# Designing a minibinder against a PemK/MazF family toxin

The target is a type II toxin-antitoxin system PemK/MazF family toxin from Streptomycetaceae.

Target sequence: MSSTAEYIPHRGDIIQARTGGRKDVWVVVSNDIRNAELDSFLAARVLAAGGTSPTRVTTSAADPLSGFISADHIVTIYRDEVDEKIGTLAPDTASALSRALRVAMP

Starting binder sequence: SKEKQEHTIKKAMHRGLEALKYADIDEEKINYIEEMANEVKDYNPEVYEKLMEMVKIMREIEKMSPKEKKKMAKKALKKFKKAFAGVKLPGFNQ

Folding the sequences together gives this model.
Amino acid sequence: MSSTAEYIPHRGDIIQARTGGRKDVWVVVSNDIRNAELDSFLAARVLAAGGTSPTRVTTSAADPLSGFISADHIVTIYRDEVDEKIGTLAPDTASALSRALRVAMP
Amino acid sequence: SKEKQEHTIKKAMHRGLEALKYADIDEEKINYIEEMANEVKDYNPEVYEKLMEMVKIMREIEKMSPKEKKKMAKKALKKFKKAFAGVKLPGFNQ
Repeated sequence: MSSTAEYIPHRGDIIQARTGGRKDVWVVVSNDIRNAELDSFLAARVLAAGGTSPTRVTTSAADPLSGFISADHIVTIYRDEVDEKIGTLAPDTASALSRALRVAMP
Repeated sequence: SKEKQEHTIKKAMHRGLEALKYADIDEEKINYIEEMANEVKDYNPEVYEKLMEMVKIMREIEKMSPKEKKKMAKKALKKFKKAFAGVKLPGFNQ
């Protein structure tokens, strides 16, 4: 069991967080320095549907779950809203997400 | 404590603005924000009132069709970004 009070988010972490009464899946996208210094971090939502696009990344078999990571849906999550860490994105998926994040930003 | 109250205010404001930004508004999110607002009522009545006004509007929006919900959530987002701009909290970005 992960302690949410001790969790320090790292870019690429896949987490479950309760941000409004239901548990959603997120990928940490803020940098490790920010994540260590603040009580909050930025995360991209993982969707069950939607497919691949310039701002959505489909997970691969190397990832610990299946879904579509939306670089258009970025929110602030507080450490105490995290229920558990599921795993970490595979390197290729993390690279694709970094490209999608650059496309989503003006 | 002061730190805990300010932390709760930041969470409530972020959850509300996020829900409006993505038009992802349901009863569970509204209730969560209202609960946090009530926790800080005595600490900061002015912020409490702003949060409760947001909750009231979110309840109205939640009942709308998907198209109307998106339109009205965008309007509400602009309103509450302005309303929260005057709230001074460490680490809160408007």

All structures and binding effects described here are computed predictions, not measurements.

## Step 1: H7Y/K11N

Problem: With the starting binder as the working design, what is the expected effect of H7Y/K11N?

Solution: It is expected to diminish binding greatly. In the binder's first helix, His7 hydrogen-bonds to target Asp80, Lys11 forms a salt bridge with it, and both rest against target Tyr78. The variant cannot be placed reliably, so its contacts are unknown, though losing a positive charge beside an acidic patch plausibly hurts. The working design stays.

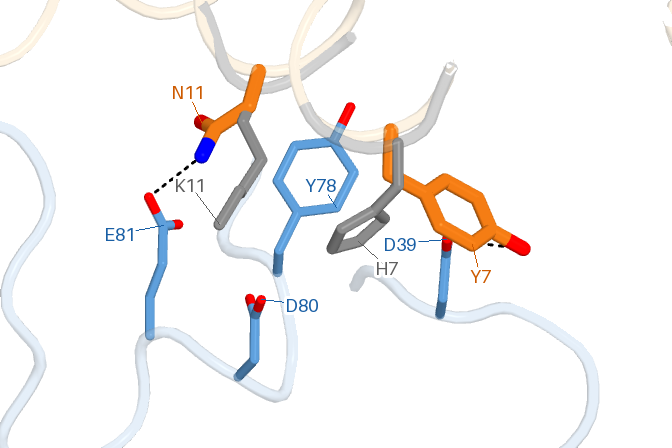
H7Y/K11N near target Tyr78, Asp80 and Glu81, with old side chains gray, new ones orange and target residues blue. The close-ups each come from a single predicted structure, whose polar contacts are dashed; only those that persist from model to model count as bonds in the text.

## Step 2: D26E/K29R

Problem: Does D26E/K29R affect how the binder binds the target?

Solution: It seems to: predicted binding improves. In the binder's loop, Glu26 preserves the salt bridge to target Arg22. In the second helix, Arg29 retains the backbone hydrogen bond to target Gly20 and adds a salt bridge to target Asp24, which may outweigh its proximity to the target's positive Arg22 and Arg45. This becomes the working design.

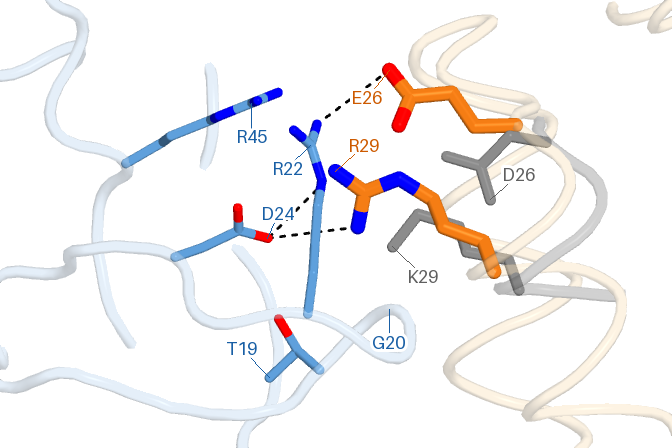
D26E/K29R near target Gly20, Arg22, Asp24 and Arg45.

## Step 3: E26M/R29K

Problem: How does binding shift, if at all, with E26M/R29K?

Solution: The prediction shifts downward. Uncharged Met26 cannot pair with target Arg22 and only grazes it. Lys29 still lies against target Gly20 but loses both the hydrogen bond to it and the bridge to target Asp24. Either edit could be responsible, and neither is kept.

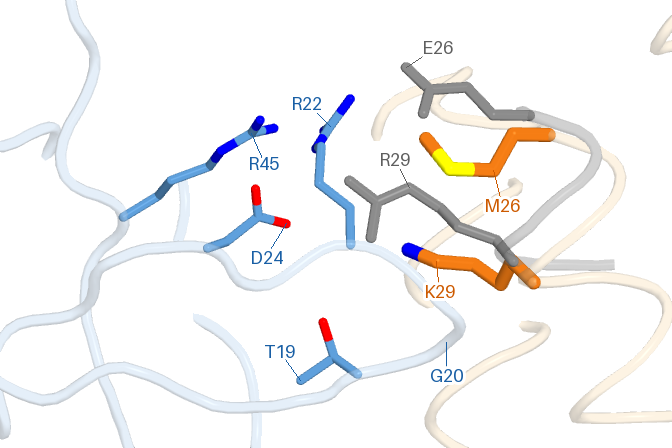
E26M/R29K near target Gly20, Arg22 and Asp24.

## Step 4: H14D/E18D

Problem: How would H14D/E18D change the binder's engagement with the target?

Solution: It strengthens predicted engagement. In the first helix, Asp14 keeps the hydrogen bond to target Tyr78 and Asp18 stays against target Val75, while both give up contact with target Thr76. Binder Tyr22 gains a hydrogen bond to the backbone of target Asp72, so the shorter side chains may let the helix settle better. Both edits join the working design.

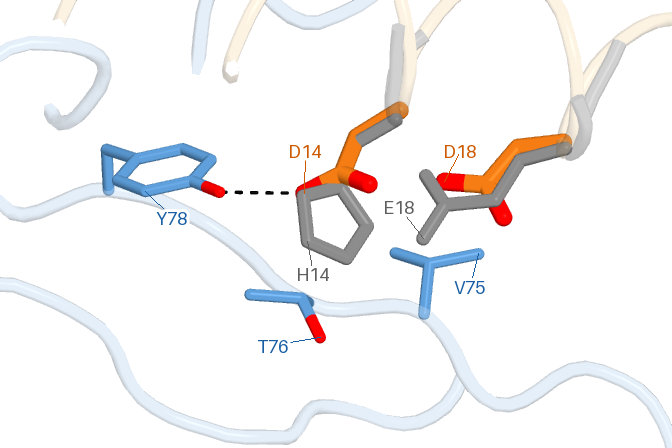
H14D/E18D near target Val75, Thr76 and Tyr78.

## Step 5: K11L/R15A

Problem: What is the expected effect of K11L/R15A on binding?

Solution: It is expected to diminish binding sharply, and no trustworthy pose emerges. In the working design, Lys11 pairs with target Asp80, while Arg15, a helical turn away, pairs with target Glu81 and hydrogen-bonds to the backbone of target Thr76. Leucine and alanine side chains can do none of this, which likely explains the drop. The edits are discarded.

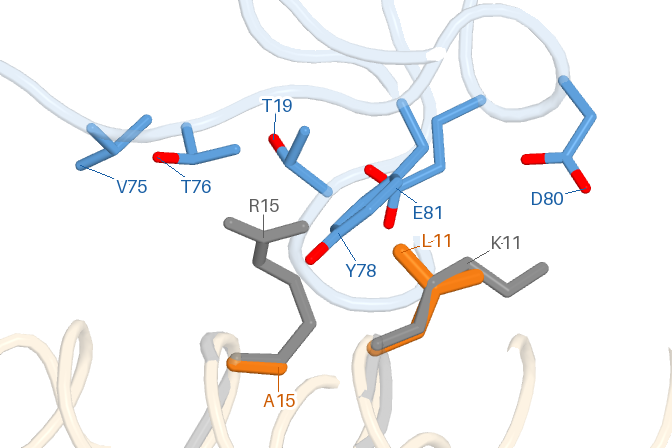
K11L/R15A laid onto the earlier design's pose, near target Thr76, Asp80 and Glu81.

## Step 6: D18K/Y22F

Problem: Does D18K/Y22F affect binding?

Solution: It seems to: predicted binding weakens greatly. Lys18 touches target Val75 as the aspartate did. Phe22 stays against target His73 but leaves Val75 and, lacking a hydroxyl, loses the hydrogen bonds to the backbone of target Asp72 and Ile74. That loss is a likely cause, although the charge reversal at 18 may contribute. The working design stands.

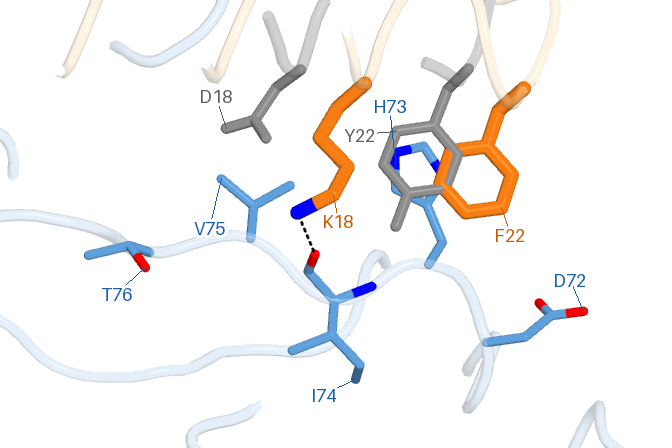
D18K/Y22F near target Asp72, His73, Ile74 and Val75.

## Step 7: D24H/E35L

Problem: Which way, if any, does binding shift with D24H/E35L?

Solution: It shifts downward in the model. The binder's loop residue Asp24 pairs with target Arg45, and its second-helix Glu35 with target Arg18. His24 merely brushes target Arg45 and His73, and Leu35 makes no lasting contact. A new hydrogen bond from binder Arg15 to the backbone of target Thr19 apparently cannot replace the charge pairing. Neither edit is kept.

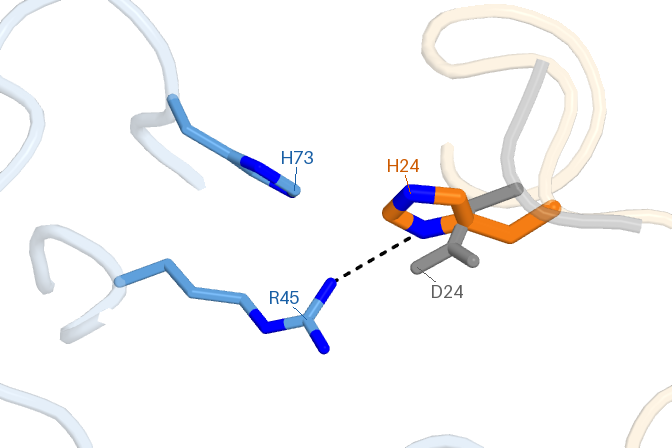
D24H near target Arg45 and His73.

## Step 8: R15Q/Y32F

Problem: How would R15Q/Y32F change engagement?

Solution: It greatly weakens predicted engagement. Gln15 hydrogen-bonds to target Gly20 and Glu81, but loses the salt bridge and the bond to target Thr76. In the second helix, Phe32 still covers target Gly20 and Gly21 but loses the tyrosine's hydrogen bonds to target Arg18 and Glu81. Binder Arg29 also lets go of target Gly20 and Asp24, so the damage appears widespread despite some new contacts. The variant is dropped.

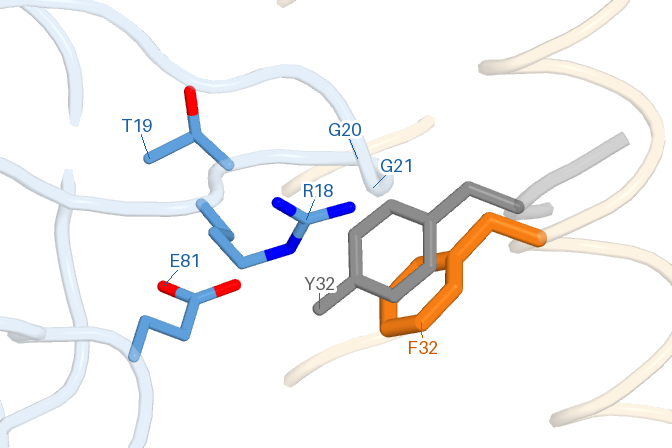
Y32F near target Arg18, Gly20, Gly21 and Glu81.

## Step 9: Y22M/E35D

Problem: What effect is Y22M/E35D expected to have?

Solution: It is expected to diminish binding greatly. Met22 touches target His73 but, like phenylalanine, offers no hydroxyl to the backbone of target Asp72 and Ile74. Asp35 keeps its charge yet loses the bridge to target Arg18, probably for lack of reach. The working design is unchanged.

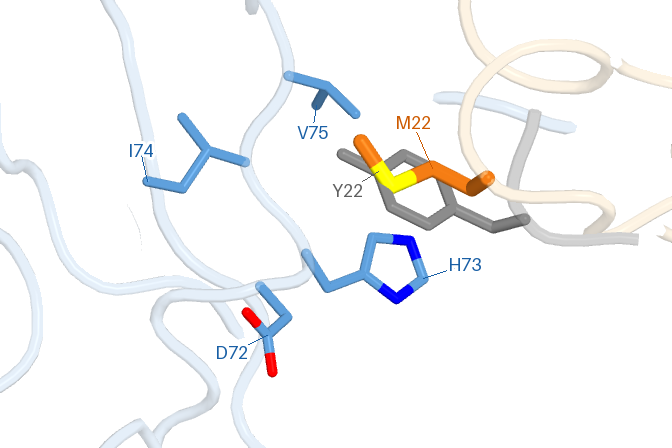
Y22M near target Asp72, His73 and Ile74.

## Step 10: H7R/R29F

Problem: Does H7R/R29F affect how the binder binds?

Solution: It seems to: modelled binding weakens greatly. Arg7 trades the histidine's hydrogen bond to target Asp80 for a salt bridge to target Asp39. Phe29 lies against target Thr19, Gly20 and Arg22 but cannot pair with target Asp24. The new contacts seem poor substitutes for the old, and the edits are set aside.

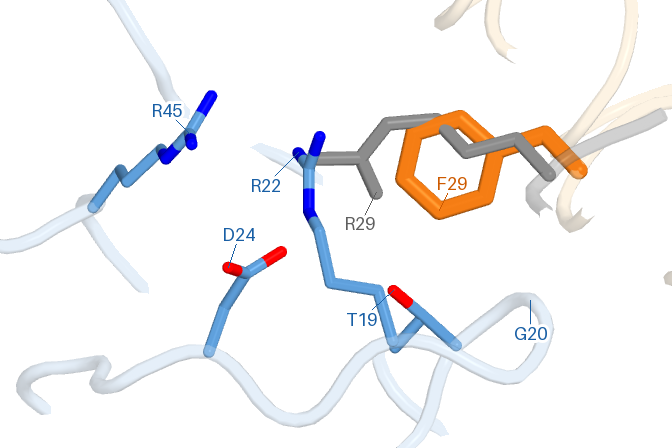
R29F near target Thr19, Gly20, Arg22 and Asp24.

## Step 11: K10R/R29L

Problem: How does binding shift, if at all, with K10R/R29L?

Solution: Predicted binding shifts downward. Where first-helix Lys10 only skims target Tyr78, Arg10 rests against it and bridges to target Asp39. Leu29 holds on to target Gly20 but forfeits the bridge to target Asp24, a loss shared with step 10 and a plausible cause. Neither edit carries forward.

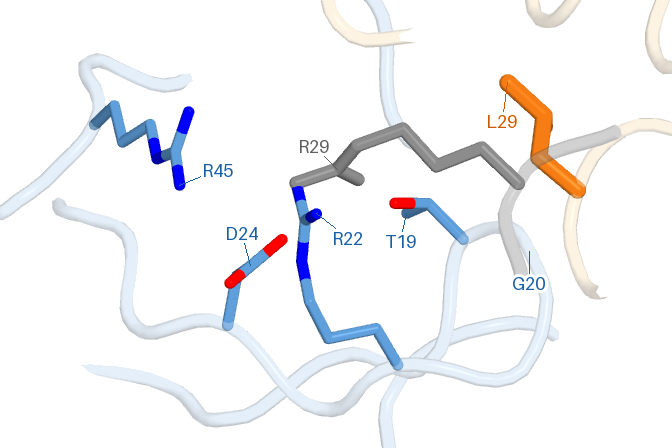
R29L near target Gly20, Arg22 and Asp24.

## Step 12: E28A/M36R

Problem: How would E28A/M36R change engagement?

Solution: It strengthens modelled engagement. In the second helix, Glu28 hardly meets the target, whereas the small Ala28 sits against target Arg22. Position 36 makes no persistent contact before or after. Binder Glu26 now also leans on Arg22, and binder Arg29 hydrogen-bonds to the backbone of target Thr19, although binder Tyr32 loses its bond to target Glu81. A snugger fit along this target loop may explain the gain, but neither edit can be credited alone. This becomes the working design.

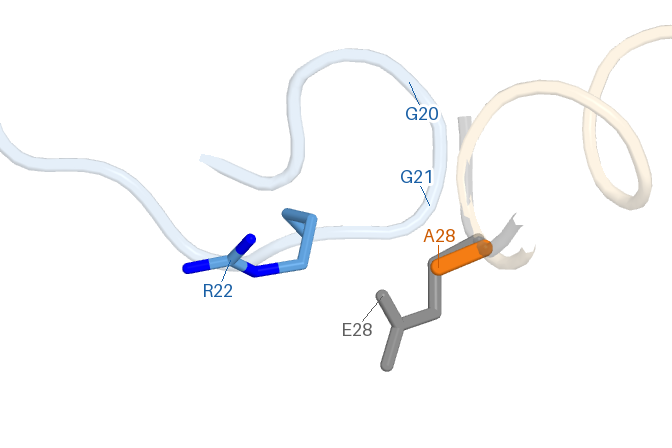
E28A near target Gly20, Gly21 and Arg22.

## Step 13: D18N/Y22A

Problem: What is the expected effect of D18N/Y22A?

Solution: It is expected to diminish binding sharply. Asn18 maintains contact with target Val75, but Ala22 scarcely reaches target His73 and loses the hydrogen bonds to target Asp72 and Ile74. Each replacement of Tyr22 so far accompanies a large drop, suggesting that its hydroxyl and reach matter. The working design stays.

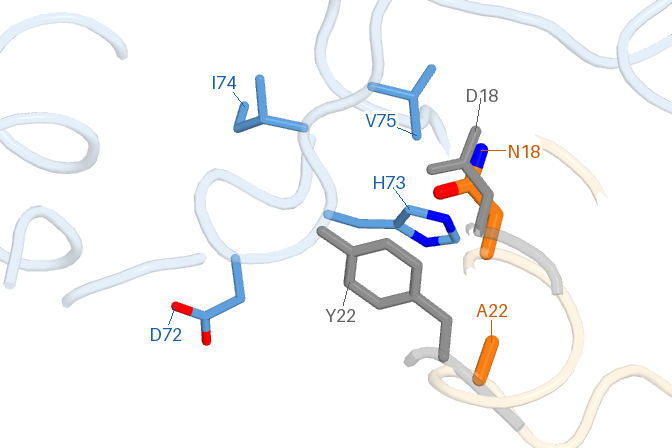
D18N/Y22A near target Asp72, His73, Ile74 and Val75.

## Step 14: H7Q/Y32F

Problem: Does H7Q/Y32F affect binding?

Solution: It seems to: predicted binding weakens. Gln7 stays on target Tyr78 but loses the hydrogen bond to target Asp80, and binder Lys10 slips off Tyr78. Phe32 covers target Gly20 and Gly21 just as the tyrosine does, so the contacts point toward position 7 without proving it. The edits are dropped.

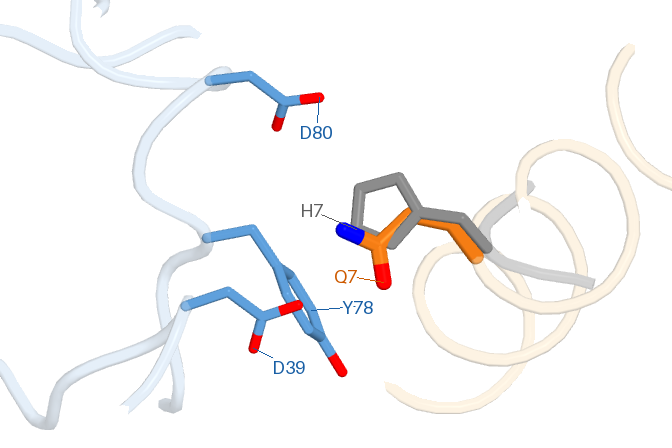
H7Q near target Asp39, Tyr78 and Asp80.

## Step 15: H7N/R29F

Problem: Does binding shift with H7N/R29F, and which way?

Solution: The prediction shifts downward. Asn7 leaves target Tyr78 and Asp80 and only grazes target Asp39. Phe29 touches target Gly20 and Arg22 but lacks the arginine's backbone hydrogen bonds and its bridge to target Asp24. Both sites lose polar contacts, so either may be responsible. The working design stands.

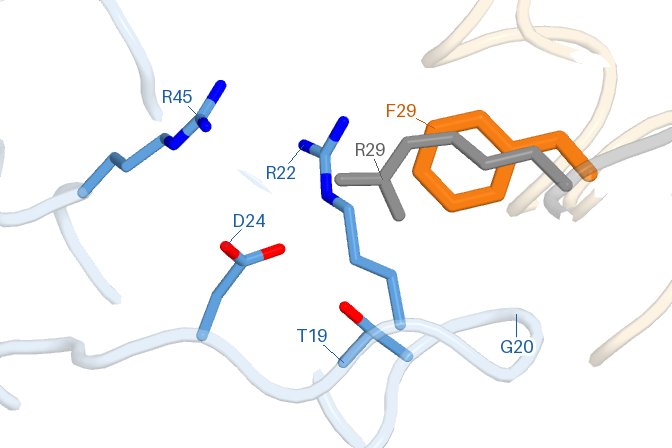
R29F near target Thr19, Gly20, Arg22 and Asp24.

## Step 16: R15H/Y32L

Problem: How would R15H/Y32L change engagement?

Solution: It greatly weakens predicted engagement. His15 hydrogen-bonds to target Glu81 but, like glutamine in step 8, loses the salt bridge and the bond to target Thr76. Leu32 touches target Gly20 but no longer Gly21. Arginine's length and charge seem hard to replace, though the missing ring at 32 may also count. Neither edit is kept.

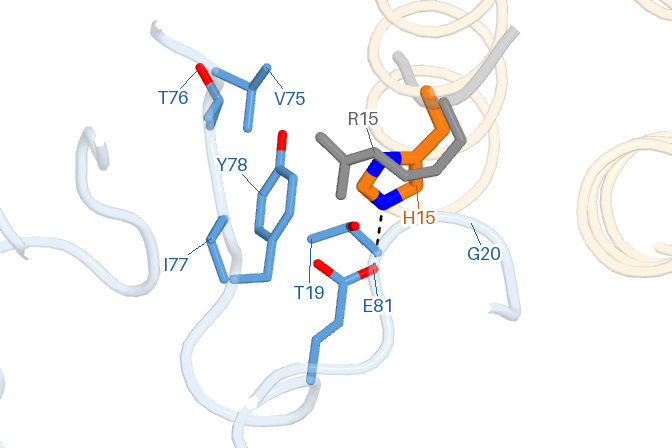
R15H near target Thr19, Gly20, Thr76 and Glu81.

## What this target wants from a binder

The best design is the one from step 12, carrying H14D/E18D/D26E/E28A/K29R/M36R. Its interface is modelled with confidence, and it is predicted to bind far better than the starting binder.

Final binder sequence: SKEKQEHTIKKAMDRGLDALKYADIEEARINYIEERANEVKDYNPEVYEKLMEMVKIMREIEKMSPKEKKKMAKKALKKFKKAFAGVKLPGFNQ

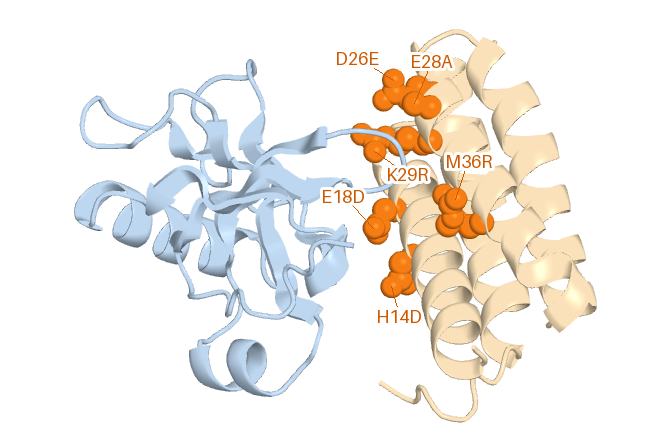
The final complex, with the target pale blue, the binder pale orange and the side chains that differ from the start as orange spheres.

Because the edits come in pairs, single-position preferences are inferences. On the binder's first helix, the predictions favor His7 hydrogen-bonding to target Asp80, and long, positive Lys11 and Arg15 facing target Asp80 and Glu81. They favor short aspartates at 14 and 18, beside target Tyr78 and Val75, and a tyrosine at 22 whose hydroxyl reaches the backbone of target Asp72 and Ile74.

In the binder's loop, they favor acidic residues at 24 and 26 opposite target Arg45 and Arg22. On the second helix, they favor a small residue at 28, an arginine at 29 that reaches target Asp24, and Tyr32 over the target's Gly20 and Gly21. Binder Glu35 and Arg36 make no steady contact in the final model, so their roles are uncertain.

The predictions argue against removing Tyr22's hydroxyl, neutralizing the charges at 11, 15, 24 or 26, replacing His7, or putting a hydrophobic residue at 29. New salt bridges to target Asp39 do not rescue the variants that make such trades.